Reading a nanobody interface on an AraC family regulator

The target, a bacterial AraC family transcriptional regulator or one domain of it: MREGGHRFERVRDYLHDNYMHPVTLDELARVASLSPWHFQRQFKAHFHVTPHQMLMAIRLWRAKAFLTLGMPAADVAAATGLTDQSHLTRAFTHRYGITPVRYQKQVYPR

The starting nanobody: QVQLVESGGGLVQAEGSLRLSCLVSGDTSGAFILGWYRQAPGKQREFVARIYIDGVKYYADSVRGRFTISKDNSKKTLYLQMGSLQPEDTAVYYCRLRSRGDYWGQGTQVTVSS

Predicted structure:
Amino acid sequence: MREGGHRFERVRDYLHDNYMHPVTLDELARVASLSPWHFQRQFKAHFHVTPHQMLMAIRLWRAKAFLTLGMPAADVAAATGLTDQSHLTRAFTHRYGITPVRYQKQVYPR
Amino acid sequence: QVQLVESGGGLVQAEGSLRLSCLVSGDTSGAFILGWYRQAPGKQREFVARIYIDGVKYYADSVRGRFTISKDNSKKTLYLQMGSLQPEDTAVYYCRLRSRGDYWGQGTQVTVSS
Repeated sequence: MREGGHRFERVRDYLHDNYMHPVTLDELARVASLSPWHFQRQFKAHFHVTPHQMLMAIRLWRAKAFLTLGMPAADVAAATGLTDQSHLTRAFTHRYGITPVRYQKQVYPR
Repeated sequence: QVQLVESGGGLVQAEGSLRLSCLVSGDTSGAFILGWYRQAPGKQREFVARIYIDGVKYYADSVRGRFTISKDNSKKTLYLQMGSLQPEDTAVYYCRLRSRGDYWGQGTQVTVSS
């Protein structure tokens, strides 16, 4: 049993609850009660991804849900904390192999 | 404006059950996440459960299998059904709504006696 796991679970929960806004390394390190240096190293050792990689995965996962519910792609970037629609399109396509607009046409009736 | 009002807290014996309610009023369009948090004396506020706009639910490991989050859109109410309660579940429980904004209720005390 890994005794330090609770702090990293708190960080993961924090990311899930706050993905729609800018999130800083210092902010996450405070949630974990670690310095930023120790936080980055220990987070990656625990989850095998960086904090930014996890945040992006969460954002794209929620973007897919918003598209399925019919939110226009232009609005999805803001709702998921991505910089703009171009950033959303590039990141979404890289992860899912299809553009957000094309994905939405397949899953949302209209 | 969004307002959140929790109710249903109280004193209960270990292994007992409680159902918390959170009445949501105001404009809830665009609510991305509804959730429950708790804070025991001297501890950081911690995540308990969340339900996303598409209905996906997630629980903290410490409550998985014992607590159930749900919502009733017609009553504008979020619920937390708490079973198999233990003294370590003693805390003030808060309802939270995440949209473009971040809204919290005032909290309801849950006390679990041995």

The target site runs from helical Arg12, Asp13, His16 and Asp17 through a loop carrying Met20 and His21, and takes in helical Trp61, Arg62, Ala65, Phe66, Leu69 and Ala79. Numbering is sequential along each chain, with no antibody scheme. All structures and effects on binding here are computed, not measured.

Each mutant is built on, and compared with, the best design so far. Substituted residues are the binder's, and the partners they touch are the target's.

Problem. A mutant changes arginine 50 to tyrosine, tyrosine 52 to lysine and aspartate 54 to tyrosine, all in CDR2. Arg50 forms salt bridges with the target's Asp13 and Asp17, Tyr52 hydrogen-bonds to His16 and rests against Trp61 and Arg62, and Asp54 pairs with Arg62. Where does its predicted binding stand?

Solution. Far behind the start, with no reliable pose. Removing complementary charges while placing lysine near the target's Arg62 probably hurts, though the effects cannot be separated.

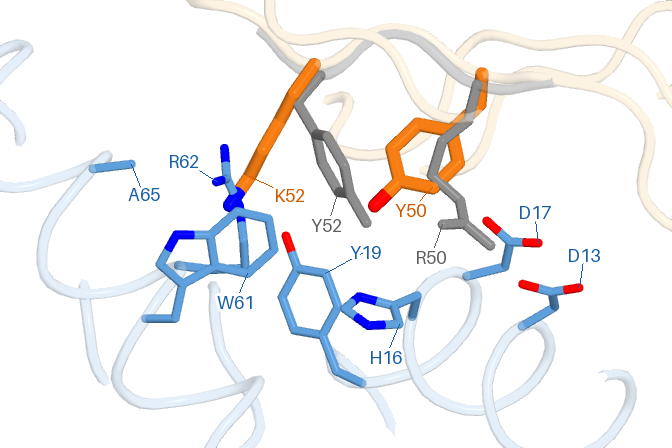
Arginine 50 to tyrosine and tyrosine 52 to lysine, overlaid on the earlier pose near Asp13, Asp17 and Arg62, with old side chains gray, new ones orange and target residues blue. Only one of the repeated predictions is pictured each time, with dashes for its possible hydrogen bonds; a bond that most other predictions lack is treated as absent in the text.

Problem. Isoleucine 33 to methionine in CDR1 accompanies valine 56 to glycine in CDR2. Ile33 lies against the target's Asp17, and Val56 against Trp61. Would you predict a stronger or weaker binder?

Solution. Much weaker, and its placement is uncertain. Both substitutions exchange a branched side chain for more flexibility, which may loosen the fit.

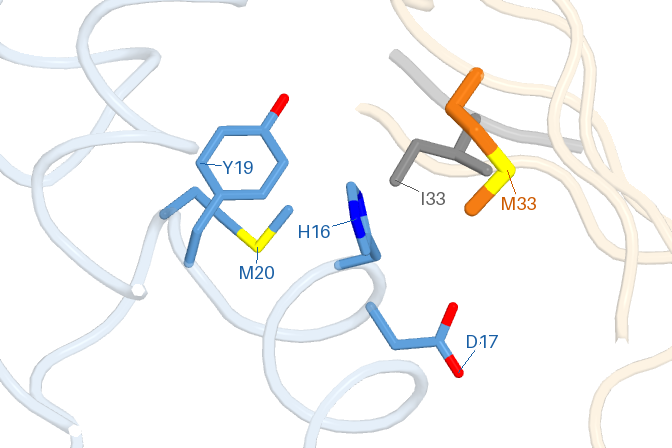
Isoleucine 33 to methionine beside the target's Asp17 and Met20.

Problem. Isoleucine 53 to leucine comes with aspartate 54 to serine. Ile53 grazes the target's Arg62, Phe66 and Leu69, while Asp54 pairs with Arg62. Is modelled binding compromised?

Solution. Yes, severely, and no dependable pose emerges. Serine cannot replace the salt bridge, a plausible cause, although leucine's different shape may also matter.

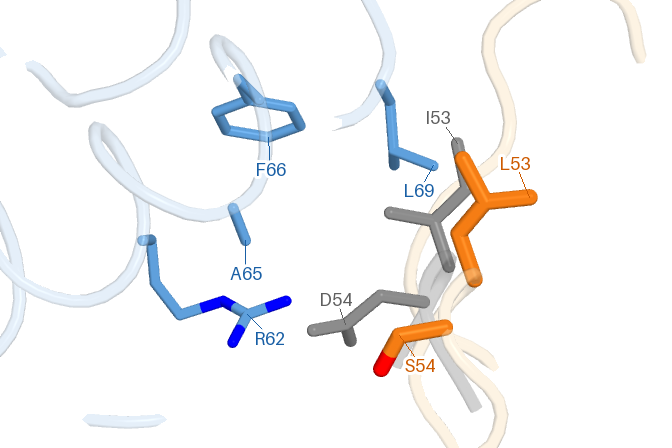
Isoleucine 53 to leucine and aspartate 54 to serine, overlaid on the earlier pose near Arg62 and Phe66.

Problem. Aspartate 54 to tryptophan joins arginine 96 to alanine in CDR3. Asp54 pairs with the target's Arg62, and Arg96 only brushes Asp17 and Asn18. Is the expected effect on affinity positive, negative or null?

Solution. Strongly negative, most likely, with the complex left unresolved. A bulky neutral ring seems a poor partner for Arg62 compared with a carboxylate, and alanine removes a positive charge near Asp17.

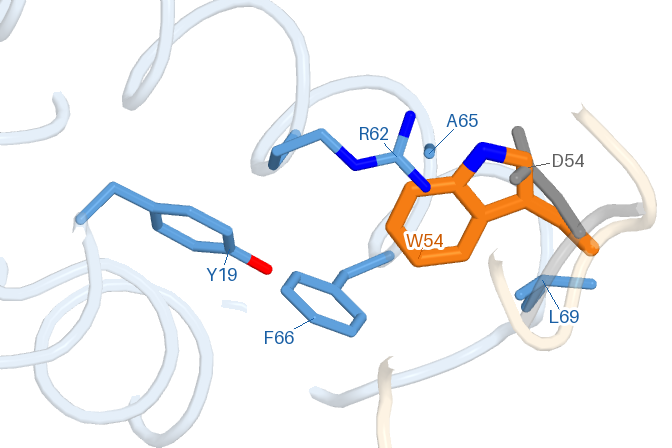
Aspartate 54 to tryptophan, overlaid on the earlier pose near Arg62, Ala65 and Phe66.

Problem. Take arginine 50 to alanine, tyrosine 58 to phenylalanine and serine 99 to glycine. Arg50 bridges the target's Asp13 and Asp17, Tyr58 hydrogen-bonds to Arg12, and Ser99 skims Met20 and His21. Where does this mutant stand in predicted binding?

Solution. Far behind, without a trustworthy pose. Leaving the target's aspartates without Arg50 is the likeliest cause, but it is not isolated.

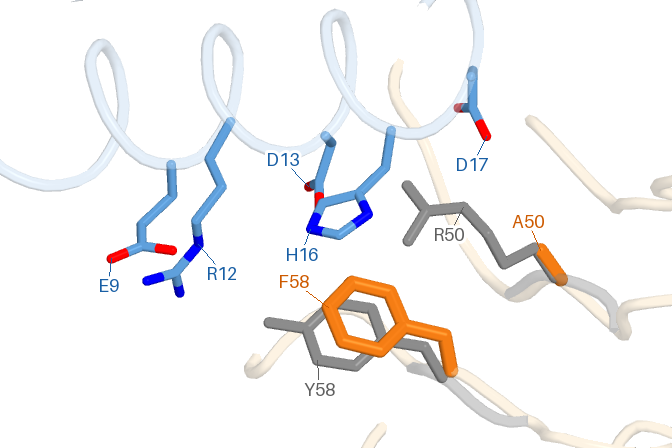
Arginine 50 to alanine and tyrosine 58 to phenylalanine, overlaid on the earlier pose near Arg12, Asp13 and Asp17.

Problem. A mutant combines isoleucine 53 to glutamine, serine 99 to aspartate and arginine 100 to serine. Ile53 lightly touches the target's Arg62, Phe66 and Leu69, Ser99 skims Met20 and His21, and Arg100's backbone hydrogen-bonds to His21. Is binding expected to be stronger or weaker?

Solution. Much weaker, with no clear docking position. The modest original contacts do not readily explain this. Polar glutamine may suit Phe66 and Leu69 poorly, or a more acidic CDR3 may be unwelcome near Asp17.

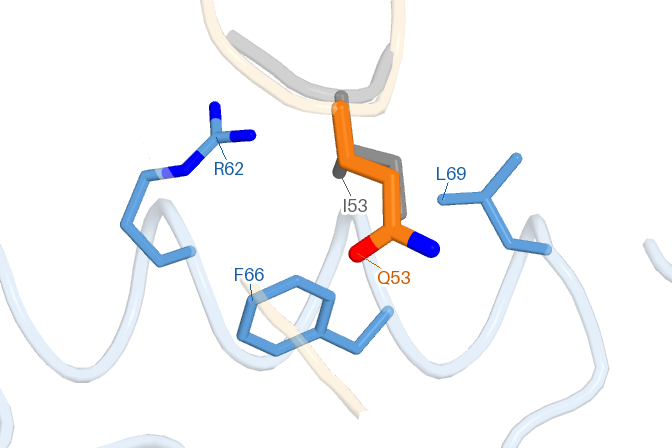
Isoleucine 53 to glutamine beside the target's Arg62, Phe66 and Leu69.

Problem. Consider isoleucine 33 to leucine, aspartate 54 to asparagine and arginine 98 to tryptophan. Ile33 touches the target's Asp17 and Asp54 pairs with Arg62. Arg98 lies against Met20 and hydrogen-bonds to Asn18, His21 and the Asp17 backbone. Is predicted binding compromised?

Solution. Yes, heavily, and the pose is unreliable. Asparagine keeps aspartate's size without its charge, and tryptophan lacks arginine's flexibility. Either could contribute, as could leucine.

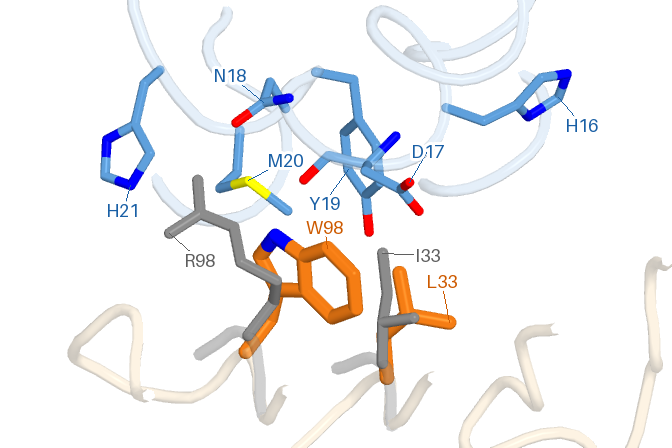
Isoleucine 33 to leucine and arginine 98 to tryptophan, overlaid on the earlier pose near Asp17, Met20 and His21.

Problem. Tyrosine 58 to glutamate accompanies arginine 98 to isoleucine. Tyr58 hydrogen-bonds to the target's Arg12, and Arg98 engages Asp17, Asn18, Met20 and His21. How would you rate the predicted effect on affinity?

Solution. Strongly negative, with no settled pose. Glutamate might pair with Arg12, but it also approaches the acidic Glu9 and Asp13. Isoleucine may be too short to stand in for Arg98.

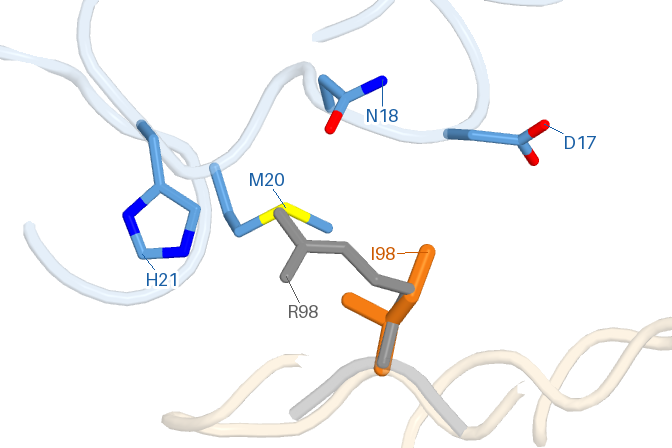
Arginine 98 to isoleucine, overlaid on the earlier pose near Asp17, Asn18, Met20 and His21.

Problem. The only substitution is tyrosine 52 to serine. Tyr52 hydrogen-bonds to the target's His16 and leans on Trp61 and Arg62. Where does modelled binding stand?

Solution. Far behind, and the binder cannot be placed reliably. Serine keeps a hydroxyl but loses the ring, suggesting that both reach and packing surface matter here.

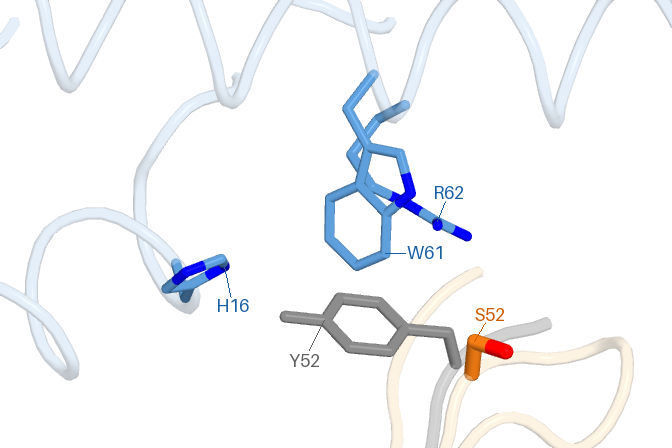
Tyrosine 52 to serine, overlaid on the earlier pose near His16, Trp61 and Arg62.

Problem. Now isoleucine 33 to methionine is made alone, at the contact with the target's Asp17. Would you predict stronger or weaker binding?

Solution. Much weaker, again with an uncertain pose. Methionine is enough to cause such a drop, so the earlier pairing says little about glycine 56. Perhaps this position needs a stiffer side chain.

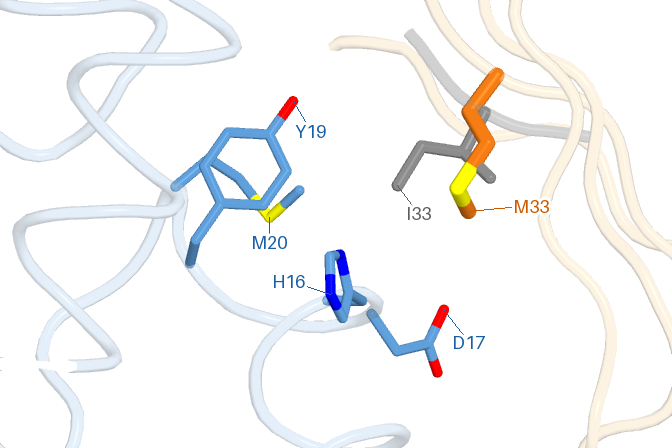
Isoleucine 33 to methionine beside the target's His16, Asp17, Tyr19 and Met20.

Problem. Phenylalanine 32 to tryptophan alters a CDR1 ring that sits against the target's Met20, Phe66 and Ala79. Is predicted binding compromised?

Solution. No, it strengthens, and this mutant replaces the start as the best design so far. Trp32 touches the same residues, so its larger ring probably covers this hydrophobic patch more fully.

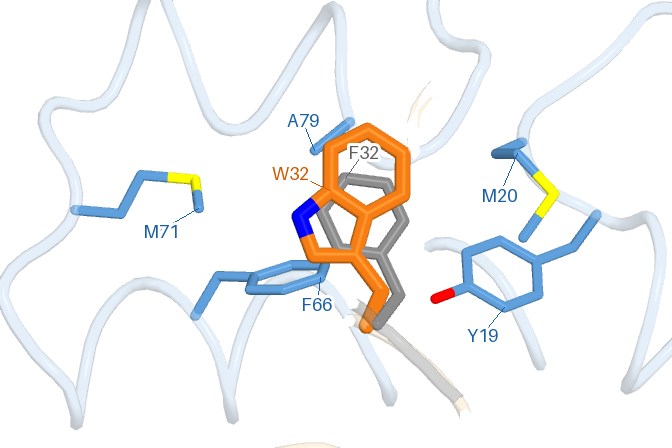
Phenylalanine 32 to tryptophan beside the target's Met20, Phe66 and Ala79.

Problem. Threonine 28 to isoleucine in CDR1 joins tyrosine 58 to asparagine. Thr28 has no consistent partner, while Tyr58 hydrogen-bonds to the target's Arg12. Is the expected effect on affinity positive, negative or null?

Solution. Positive, most likely, and both substitutions are kept alongside Trp32. Ile28 makes no lasting contact, and Asn58 merely grazes His16. The contacts do not explain the gain, but the bond to Arg12 appears dispensable.

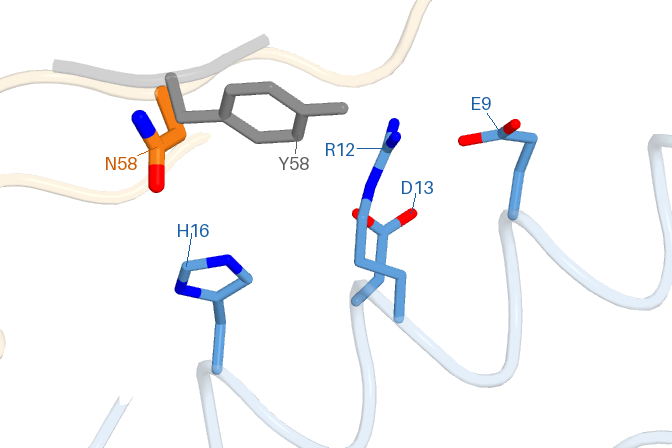
Tyrosine 58 to asparagine near the target's Arg12, Asp13 and His16.

Problem. Arginine 50 to tyrosine comes with arginine 98 to leucine. Arg50 pairs with the target's Asp17, touches His16 and hydrogen-bonds to the Asp13 backbone. Arg98 engages Asp17, Asn18, Met20 and His21. Where does predicted binding stand?

Solution. Far behind the best design so far, with no credible pose. Losing two positive charges around Asp17 probably matters, though neither substitution can be singled out.

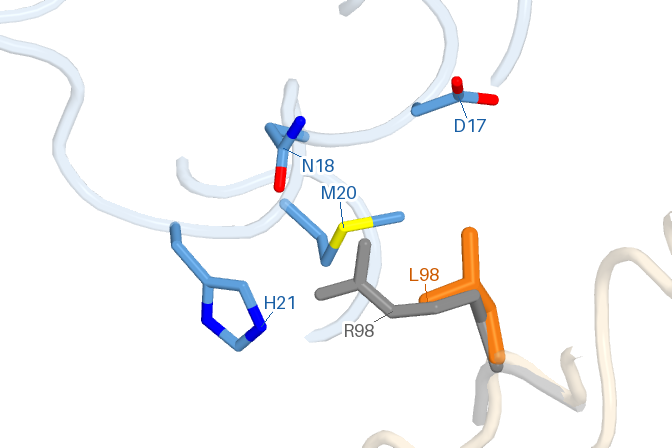
Arginine 98 to leucine, overlaid on the earlier pose near Asp17, Met20 and His21.

Problem. Take tyrosine 52 to leucine, isoleucine 53 to valine and aspartate 54 to threonine. Tyr52 engages the target's His16, Trp61 and Arg62, and Ile53 now rests on Phe66 and Leu69. Asp54 pairs with Arg62 and touches Ala65. Is modelled binding stronger or weaker?

Solution. Weaker, and the binder docks differently. Leu52 meets Ala78 and Ala79, and Val53 meets Phe66 and Met71. Thr54 touches Met20, Phe66 and Ala79, hydrogen-bonding to the Ala79 backbone. Without its ring and charge, CDR2 apparently drifts to the hydrophobic patch.

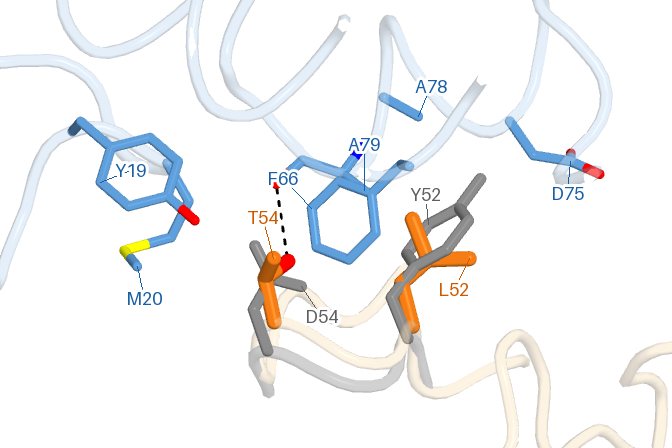
Tyrosine 52 to leucine and aspartate 54 to threonine near Met20, Phe66 and Ala79, with the old binder overlaid on the new pose.

Problem. A mutant combines isoleucine 33 to phenylalanine, valine 56 to alanine and lysine 57 to threonine. Ile33 now only brushes the target's His16, Tyr19 and Met20, Val56 touches Trp61, and Lys57 has no regular partner. Is predicted binding compromised?

Solution. No, it improves, and all three are carried forward. Phe33 lies against Asp17 and Met20, Ala56 still reaches Trp61, and Thr57 has no stable contact. The binder's Arg96 gains a salt bridge to Asp17, while its Arg98 loses hydrogen bonds to Asn18 and the Asp17 backbone. A rigid ring may fill space that methionine fits poorly, but the credit belongs to the combination.

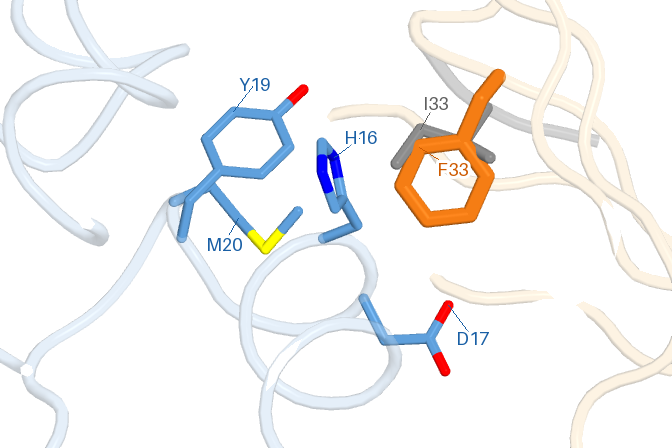
Isoleucine 33 to phenylalanine beside the target's Asp17 and Met20.

Problem. Tyrosine 52 to arginine accompanies arginine 96 to glycine. Tyr52 engages the target's His16, Trp61 and Arg62, and Arg96 pairs with Asp17. How would you rate the predicted effect on affinity?

Solution. Strongly negative, most likely, with no dependable pose. Arginine at 52 would bring like charge toward Arg62, and glycine removes a salt bridge. Both could contribute.

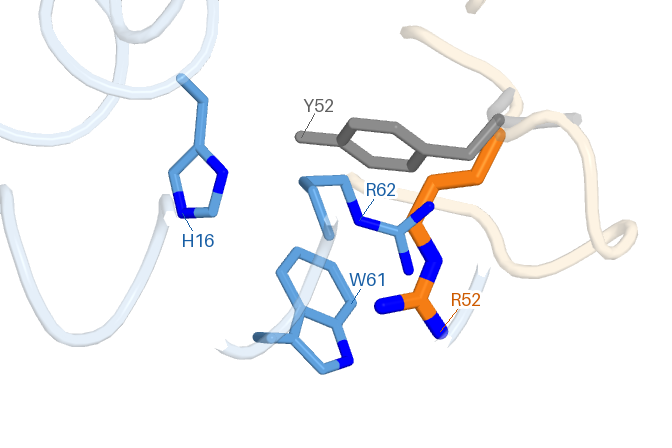
Tyrosine 52 to arginine, overlaid on the earlier pose near His16, Trp61 and Arg62.

The best design overall carries Ile28, Trp32, Phe33, Ala56, Thr57 and Asn58. It is predicted to bind far better than the start, with a confidently modelled interface.

Its sequence: QVQLVESGGGLVQAEGSLRLSCLVSGDISGAWFLGWYRQAPGKQREFVARIYIDGATNYADSVRGRFTISKDNSKKTLYLQMGSLQPEDTAVYYCRLRSRGDYWGQGTQVTVSS

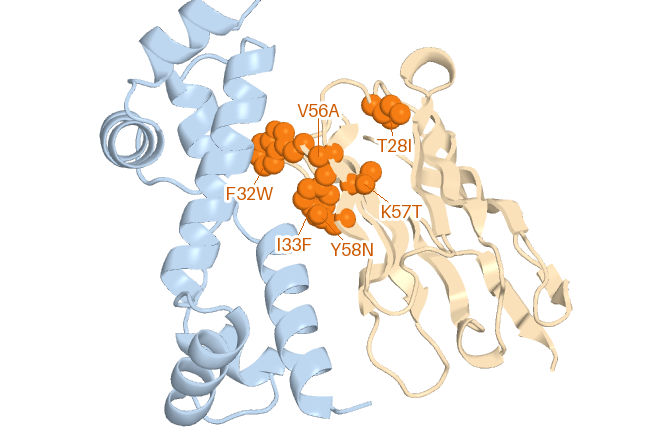
The whole final complex, with the target pale blue, the binder pale orange and side chains that differ from the start as orange spheres.

The predictions favor a large aromatic at binder position 32, with tryptophan preferred over phenylalanine against the target's Met20, Phe66 and Ala79. They favor tyrosine at 52 to span His16, Trp61 and Arg62. Phenylalanine at 33 suits Asp17 and Met20, and hydrophobic Ile53 suits Phe66 and Leu69, though neither is tested alone.

They also favor complementary charge: the binder's Arg50 and Arg96 facing Asp17, and its Asp54 facing Arg62, with Arg98 retained against Met20. Every mutant replacing one of these fares worse, though always with other substitutions present. The untested framework residues Tyr37 and Phe47 add contacts to the target's Asp17 and Asp13, while binder positions 56 and 58 accept smaller side chains.

The clearest things to avoid are methionine at 33 and serine at 52, each predicted to weaken binding greatly on its own. The predictions also discourage positive charge near the target's Arg62 and the removal of arginines around its Asp17.